# Substitutions in a nanobody against a HigB family toxin

The target is a bacterial type II toxin-antitoxin system HigB family toxin.

Target sequence: MRVISRRSLREFWEKHSTAKNSLLLWYDRITKSSIENFAQLRQLFPSADLVGNFTVFNISGNNYRLITYIDYQAQIIFIRDVLIHADYDKENWKNDEWFNNP

Starting nanobody, numbered sequentially along the chain: QVQLVESGGGVVQPGRSLRLSCAASGFTSSIVWMGWYRQAPGKQRELVASIYFPWDEILYADSVKGRFTISRDNSKNTMYLQMNSLKPEDTAVYYCATYTLRRGVLNSYWGQGTQVTVSS

A model of the two together, with the target as the first chain:
Amino acid sequence: MRVISRRSLREFWEKHSTAKNSLLLWYDRITKSSIENFAQLRQLFPSADLVGNFTVFNISGNNYRLITYIDYQAQIIFIRDVLIHADYDKENWKNDEWFNNP
Amino acid sequence: QVQLVESGGGVVQPGRSLRLSCAASGFTSSIVWMGWYRQAPGKQRELVASIYFPWDEILYADSVKGRFTISRDNSKNTMYLQMNSLKPEDTAVYYCATYTLRRGVLNSYWGQGTQVTVSS
């Protein structure tokens, strides 16, 4: 799958250096995979969670949250935000224009 | 009424160039991403090049880096793919795609495709 973009990951780990290795591992696994649905995604990332139209990953256990939009047909993942756990719990990431919870 | 129309495909010899165009019309929403995909017979569709509009980030597939150049004309909602040093493995149907955002709704749109054939 293609990640849009690695820049968002780099900007986060430049501020949170302990996230770097875990984000790079996530990036490598995603870019080497052709994942067709959420069930297949959960096989690779058992803690991945669907919240509305976003897919949320745990990075470095519960330390960080990686917030994404995934189009499986197009084989593309958009990075929407990367957050420390405390900021994730504030739910401000749900104000993203891309977020939709029907 | 929303349309993506690809043009510029054809048959060329190895080492030659083609320029693909993707004209976008009928949009009432903001385009946030545009890209070129290709699909060869019996293979999965692959992303070749894209522009992420929030900060104009350009990405290429490793197989086309240094040979292909994506660009856009801001005034016409038109995306281009300049394909130089074409190889037989570039033979595919090329599709343009876009994501748009309107009132919190994200939509994707696809063109019908244009054939590129590179043969000796």
């Amino acid at each position: 799958m293609r990640v849009i973009s690695r820049r968002s990951l780099r900007e986060f780990w430049e501020k949170h250096s302990t996230a770097k290795n875990s984000l790079l591992l996530w990036y490598d696994r995603i870019t080497k995979s052709s994942i067709e649905n959420f069930a297949q995604l959960r096989q690779l990332f058992p803690s991945a969670d669907l919240v509305g139209n976003f897919t949320v990953f745990n990075i470095s256990g519960n330390n960080y949250r990686l917030i994404t939009y995934i189009d499986y047909q197009a084989q593309i993942i958009f990075i929407r935000d990367v957050l420390i756990h405390a900021d994730y719990d504030k739910e401000n990431w749900k104000n993203d224009e891309w977020f939709n919870n029907p | 009424q929303v349309q993506l129309v690809e043009s510029g495909g054809g048959v060329v010899q190895p080492g030659r160039s083609l320029r693909l165009s993707c004209a976008a019309s009928g949009f009432t929403s903001s385009i946030v991403w545009m890209g070129w995909y290709r699909q060869a017979p019996g293979k999965q569709r692959e992303l070749v090049a894209s522009i992420y509009f929030p900060w104009d980030e350009i990405l290429y597939a490793d197989s086309v880096k240094g040979r292909f150049t994506i660009s856009r004309d801001n005034s016409k909602n038109t995306m281009y793919l300049q394909m130089n040093s074409l190889k037989p493995e570039d033979t595919a149907v090329y599709y343009c795609a876009t994501y748009t955002l309107r009132r919190g709704v994200l939509n994707s749109y696809w063109g019908q495709g244009t054939q590129v054939t590179v043969s000796s």

Every structure and effect on binding described here is a computational prediction, not a measurement.

## E57N+Y99N

The starting nanobody is the first reference. Its Glu57, in CDR2, hydrogen-bonds to target Ser5, while Tyr99, in CDR3, hydrogen-bonds to target Asp71 and rests against Asp71 and Phe78. Changing both to asparagine is predicted to be highly damaging. The mutant cannot be placed reliably on the target, so the cost of each substitution is unclear.

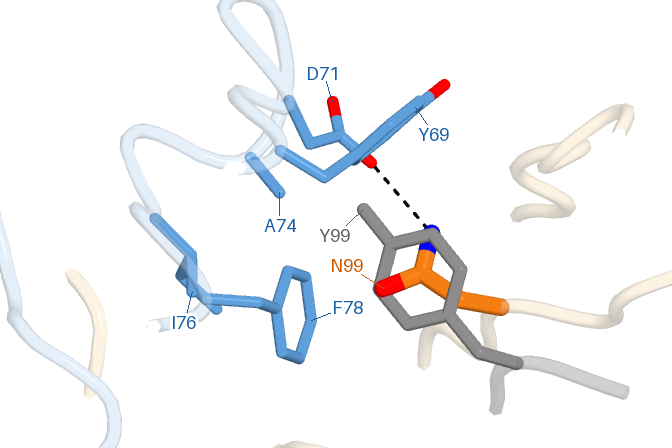
Y99N, with the old side chain in gray, the new one in orange, and target residues including Asp71 and Phe78 in blue. Throughout, dashed lines are the polar contacts of just the one model drawn; the discussion ignores those that don't recur across predictions.

## S50Y+Y99R

Binder Ser50, in CDR2, only grazes target Ile4, whereas Tyr99 lies against target Asp71 and Phe78. This pair is expected to hurt badly. No dependable binding mode emerges; tyrosine may crowd position 50, and arginine may be a poor substitute for the ring at 99.

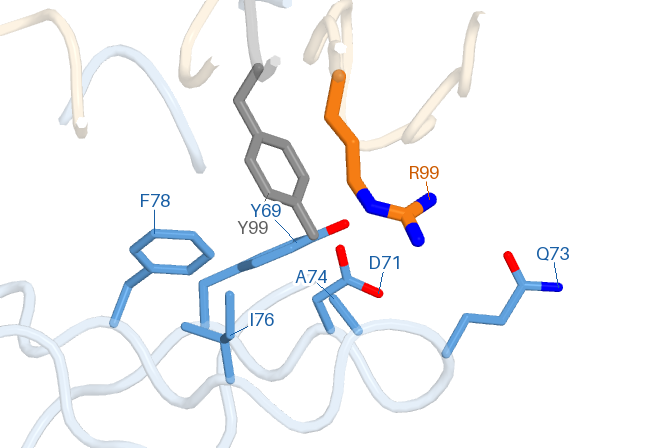
Y99R among target Tyr69, Asp71, Ala74 and Phe78.

## W55Q+L101K

Trp55 in CDR2 leans on target Arg7, and Leu101 in CDR3 meets target Glu97 and Trp98. The mutant underperforms severely in silico. Its placement is uncertain, but trading two hydrophobic side chains for polar ones plausibly weakens packing at either site.

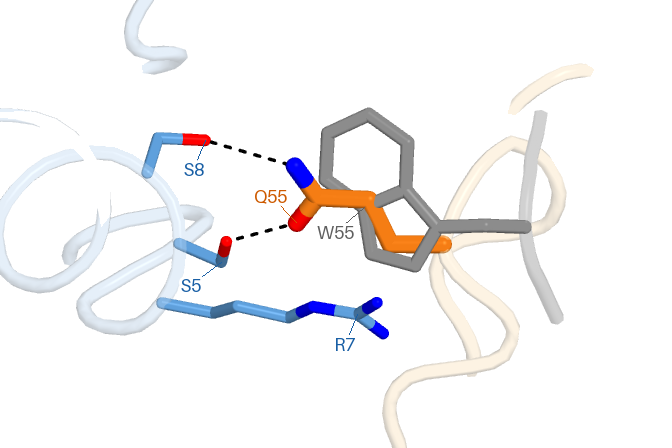
W55Q beside target Ser5, Arg7 and Ser8.

## Y52F+L59I

In CDR2, Tyr52 contacts target Ile4 and Phe78 and hydrogen-bonds to Arg80, while binder Leu59 also touches Ile4. Together the substitutions are predicted to be strongly deleterious. There is no trustworthy complex to explain why such conservative changes, a lost hydroxyl and a shifted branch, cost so much.

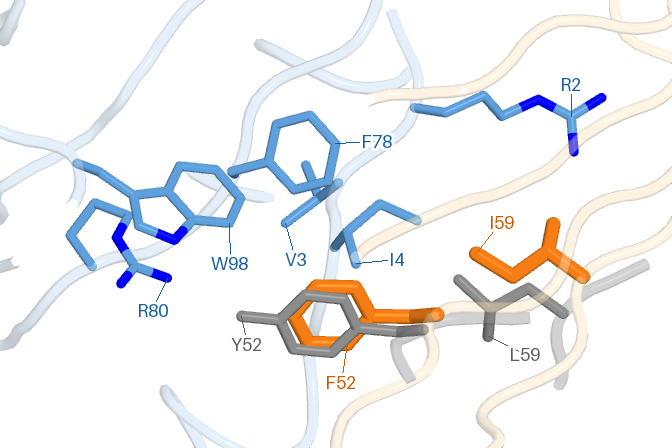
Y52F+L59I with target Arg2, Ile4, Phe78 and Arg80.

## W55D+S108T

Binder Trp55 rests on Arg7 in a target helix, and Ser108 in CDR3 scarcely reaches target Asp71. The pair is predicted to be neutral, and the reference stays.

Asp55 forms a salt bridge and a backbone hydrogen bond with Arg7. It also hydrogen-bonds to target Ser5, which binder Glu57 now merely touches. Charge pairing may compensate for the lost ring.

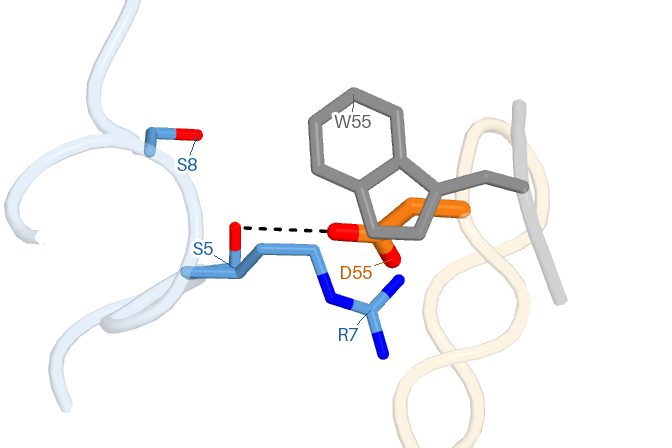
W55D near target Ser5, Arg7 and Ser8.

## E57S+G104N

Binder Glu57 hydrogen-bonds to target Ser5, and Gly104 in CDR3 skims target Glu97, Phe99 and Asn100. This combination is predicted to be very harmful and yields no reliable complex. Both mutants lacking Glu57 fare poorly, hinting that its length or charge matters, although neither changes it alone.

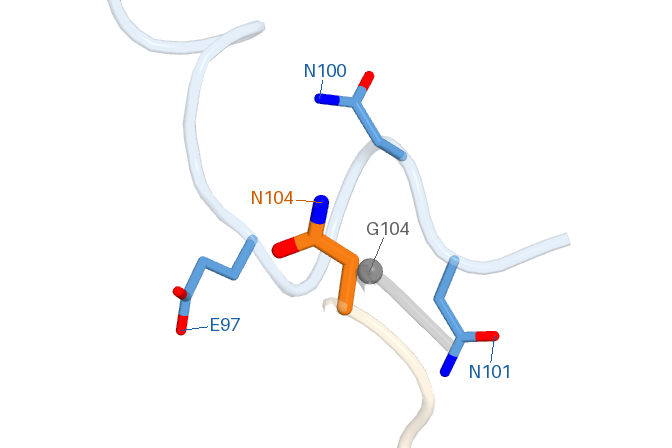
G104N alongside target Glu97, Asn100 and Asn101.

## L59F+Y99N

Binder Leu59 touches target Ile4, and Tyr99 spans target Asp71 and Phe78. The mutant underperforms the reference in silico.

Phe59 lies against target Arg2, and Asn99 keeps a hydrogen bond to Asp71 and contact with Phe78. Binder Ser108 gains a hydrogen bond to Asp71 and Trp110 meets target Gln73, but Tyr52 loses its bond to target Arg80. Hydrogen bonding at 99 apparently cannot replace the ring, though Phe59 may share the blame.

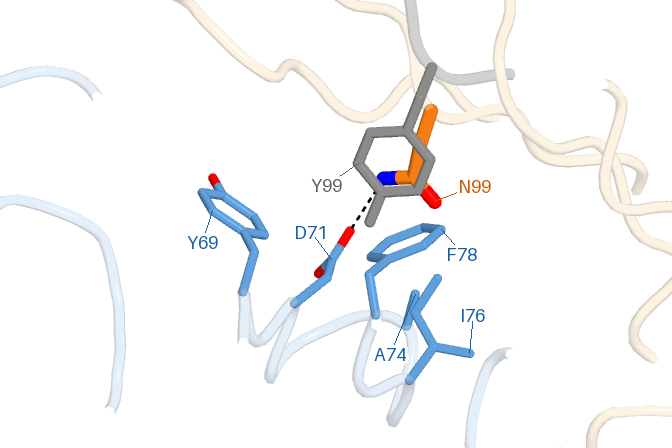
Y99N facing target Asp71, Ala74 and Phe78.

## L59I+Y99F

The same binder positions change: Leu59, beside target Ile4, and Tyr99, hydrogen-bonded to target Asp71. These substitutions are predicted to be beneficial, and the mutant becomes the reference.

Ile59 contacts target Arg2. Phe99 gives up the hydrogen bond but nestles against target Asp71, Ala74 and Phe78, suggesting that this largely nonpolar patch values the ring more than the hydroxyl.

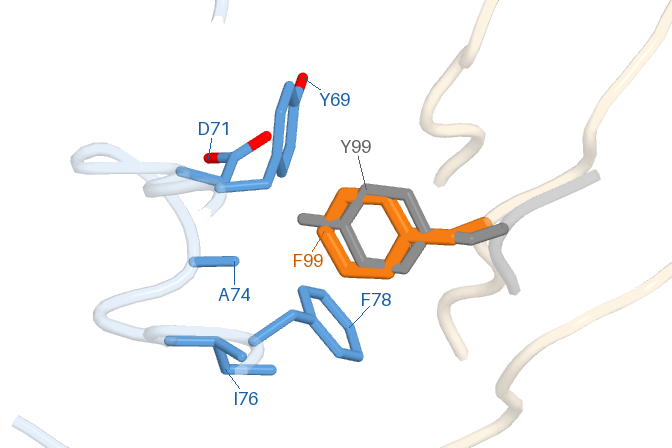
Y99F with target Asp71, Ala74 and Phe78.

## W33V

Trp33 in CDR1 covers Ile76 and Phe78 on a target strand. Valine here is expected to hurt greatly. No convincing complex remains, probably because so short a side chain cannot cover that hydrophobic surface.

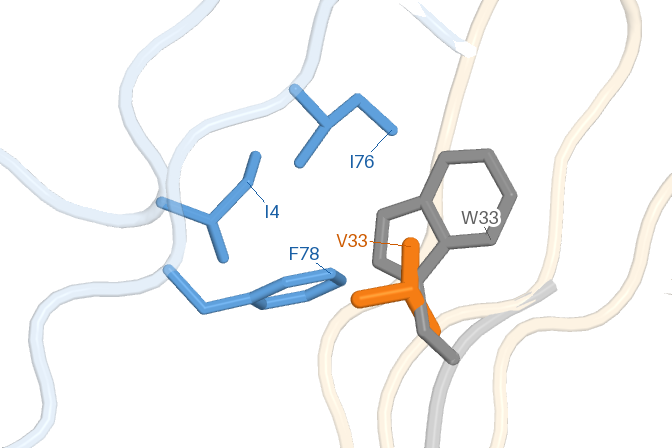
W33V laid onto the reference's pose, with target Ile4, Ile76 and Phe78.

## S50T+Y52W

Binder Ser50 brushes target Ile4. Tyr52 now sits among target Ile4, Phe78 and Trp98 and hydrogen-bonds to Arg80. Enlarging both is predicted to be severely damaging. The binding mode is unresolved, but the bulkier residues may not fit an already occupied space.

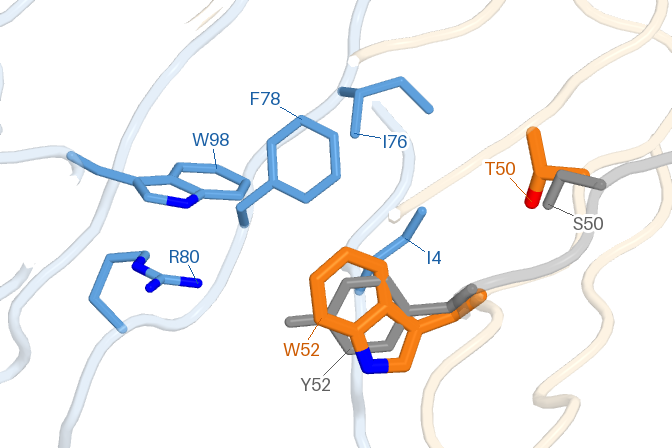
S50T+Y52W near target Ile4, Phe78, Arg80 and Trp98.

## P54G+W55N

Pro54 in CDR2 makes no consistent target contact, while neighboring Trp55 lies on target Arg7. The pair is predicted to be deleterious.

Gly54 likewise makes no lasting contact, and Asn55 offers only a backbone hydrogen bond to Arg7. Asparagine has neither tryptophan's surface nor aspartate's charge, and glycine may loosen the loop.

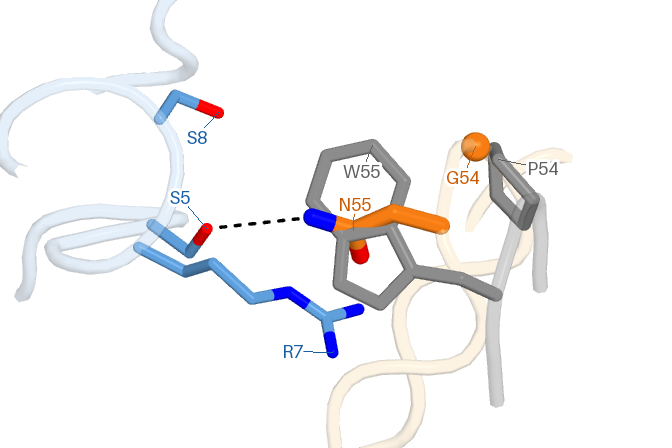
P54G+W55N beside target Ser5, Arg7 and Ser8.

## S108R

Binder Ser108 makes only glancing contact with target Asp71. The arginine mutant outperforms the reference by a wide margin in silico and takes its place.

Arg108 lies along target Asp71 and Gln73, forming a salt bridge with the former and a hydrogen bond with the latter. This substitution alone earns the credit, likely because it combines reach with complementary charge.

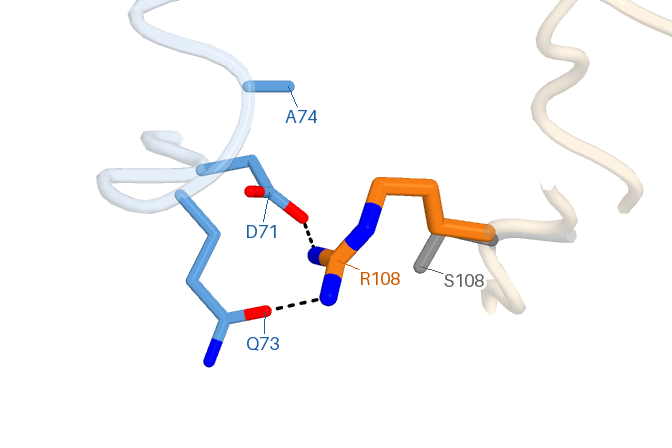
S108R with target Asp71, Gln73 and Ala74.

## I59V+F99V

In the new reference, Ile59 only brushes target Arg2, Val3 and Ile4, while binder Phe99 contacts target Asp71, Ala74 and Phe78. Shrinking both is predicted to be highly deleterious.

Val59 meets Arg2 and binder Trp33 gains contact with Ile4, but Val99 retains only Phe78. The missing ring is the likelier cause.

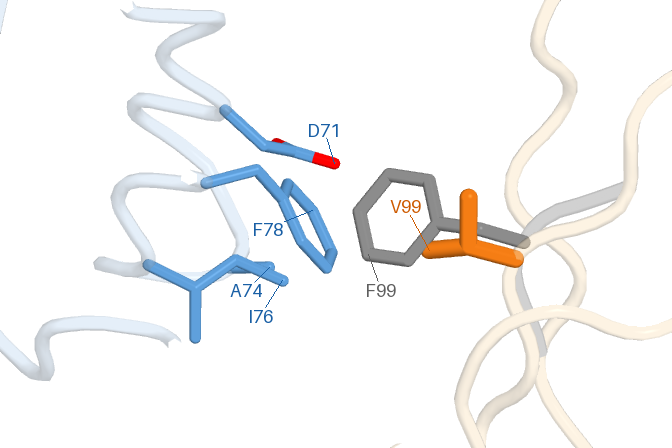
F99V opposite target Asp71, Ala74 and Phe78.

## I59L

Binder Ile59, loosely adjoining target Arg2, Val3 and Ile4, reverts to leucine. The change is predicted to be harmless but brings no gain, so Ile59 stays. Leucine makes the same faint contacts, suggesting that Y99F drives the earlier benefit of L59I+Y99F.

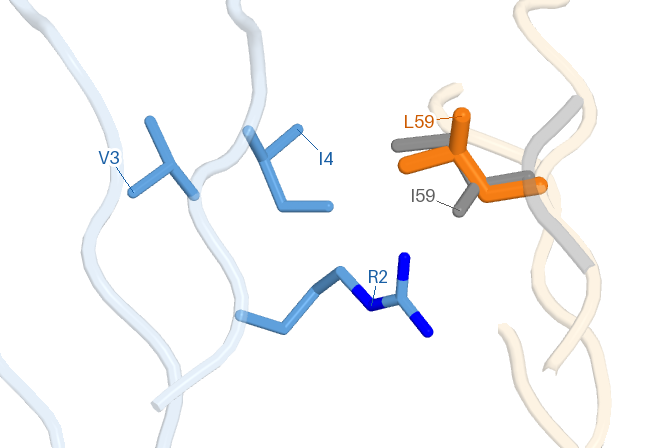
I59L next to target Arg2, Val3 and Ile4.

## G104A

The backbone of binder Gly104 now hydrogen-bonds to target Asn100. Alanine is predicted to be tolerated without benefit, leaving the reference unchanged.

Ala104 loses that bond and skims target Asn53 and Glu97 through Asn100, while binder Trp33 picks up target Ile4. Neither glycine nor its hydrogen bond seems essential.

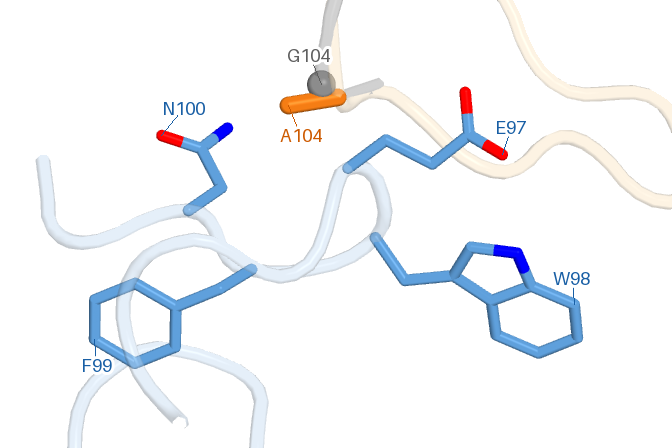
G104A by target Glu97, Trp98, Phe99 and Asn100.

## W55Q+L106G

Binder Trp55 contacts target Arg7, and Leu106 in CDR3 tucks against target Tyr69 and Trp98. These substitutions are expected to hurt.

Gln55 still touches Arg7 and hydrogen-bonds to target Ser5 and Ser8, but Gly106 has no stable contact. Binder Val32 loses target Trp98, Leu101 loses target Glu97, and Tyr52 loses its bond to target Arg80. New contacts from binder Phe99 and Thr100 to Trp98, and from Trp33 to target Ile4, apparently cannot offset the lost packing.

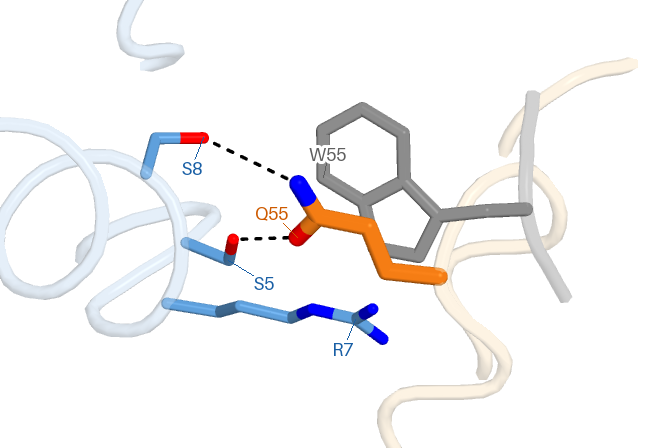
W55Q with target Ser5, Arg7 and Ser8.

## G104R+L106I

Binder Gly104 bonds through its backbone to target Asn100, and Leu106 adjoins target Tyr69 and Trp98. The pair is predicted to be advantageous and is carried forward.

Arg104 hydrogen-bonds to the backbone of target Lys94, Asp96 and Phe99, while Ile106 preserves leucine's contacts. Arginine's donor groups suit backbone carbonyls and plausibly supply the gain, though neither substitution is tested alone.

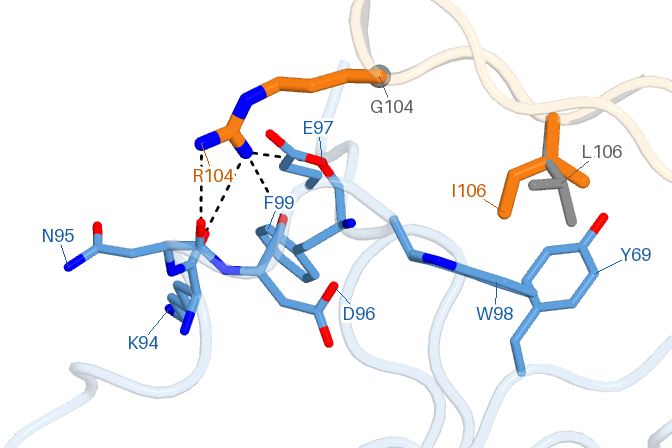
G104R+L106I with target Tyr69, Lys94, Asp96, Trp98 and Phe99.

## The resulting design and what the target favors

The best design carries L59I+Y99F+G104R+L106I+S108R and far outperforms the starting nanobody in silico, with a confidently modelled interface.

Final sequence: QVQLVESGGGVVQPGRSLRLSCAASGFTSSIVWMGWYRQAPGKQRELVASIYFPWDEIIYADSVKGRFTISRDNSKNTMYLQMNSLKPEDTAVYYCATFTLRRRVINRYWGQGTQVTVSS

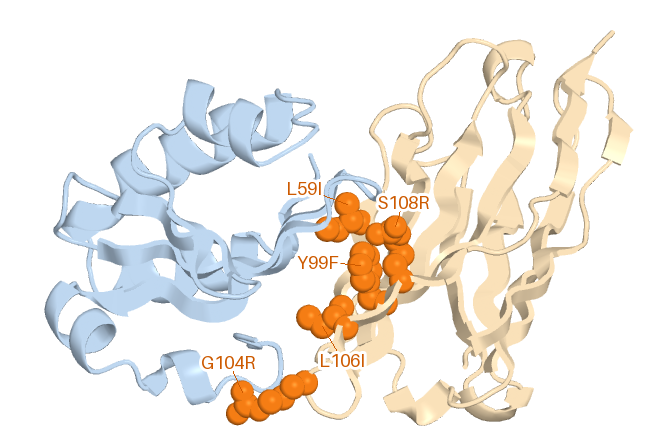
The final complex, with the target in pale blue, the binder in pale orange, and side chains that differ from the start as orange spheres.

The predictions favor an aromatic core around target Phe78, supplied by binder Trp33, Tyr52 and Phe99. Position 99 appears to need a ring but no hydroxyl. Tyr52 is best retained, although its bond to target Arg80 is absent from the final model. Aliphatic side chains at binder positions 32, 101 and 106 surround target Trp98, while the untested framework residues Tyr37 and Leu47 meet target Ala74 and Arg2.

Around this core, the models favor arginine at 108 for target Asp71 and Gln73, probably arginine at 104 for the target backbone, and keeping Glu57 near target Ser5. Binder position 55 seems to accept either tryptophan or aspartate against target Arg7, and 59 takes leucine or isoleucine.

The clearest change to avoid is shrinking Trp33. Paired substitutions also argue, less directly, against removing the ring at 99, enlarging 50 and 52, or giving up the hydrophobic side chains at 101 and 106.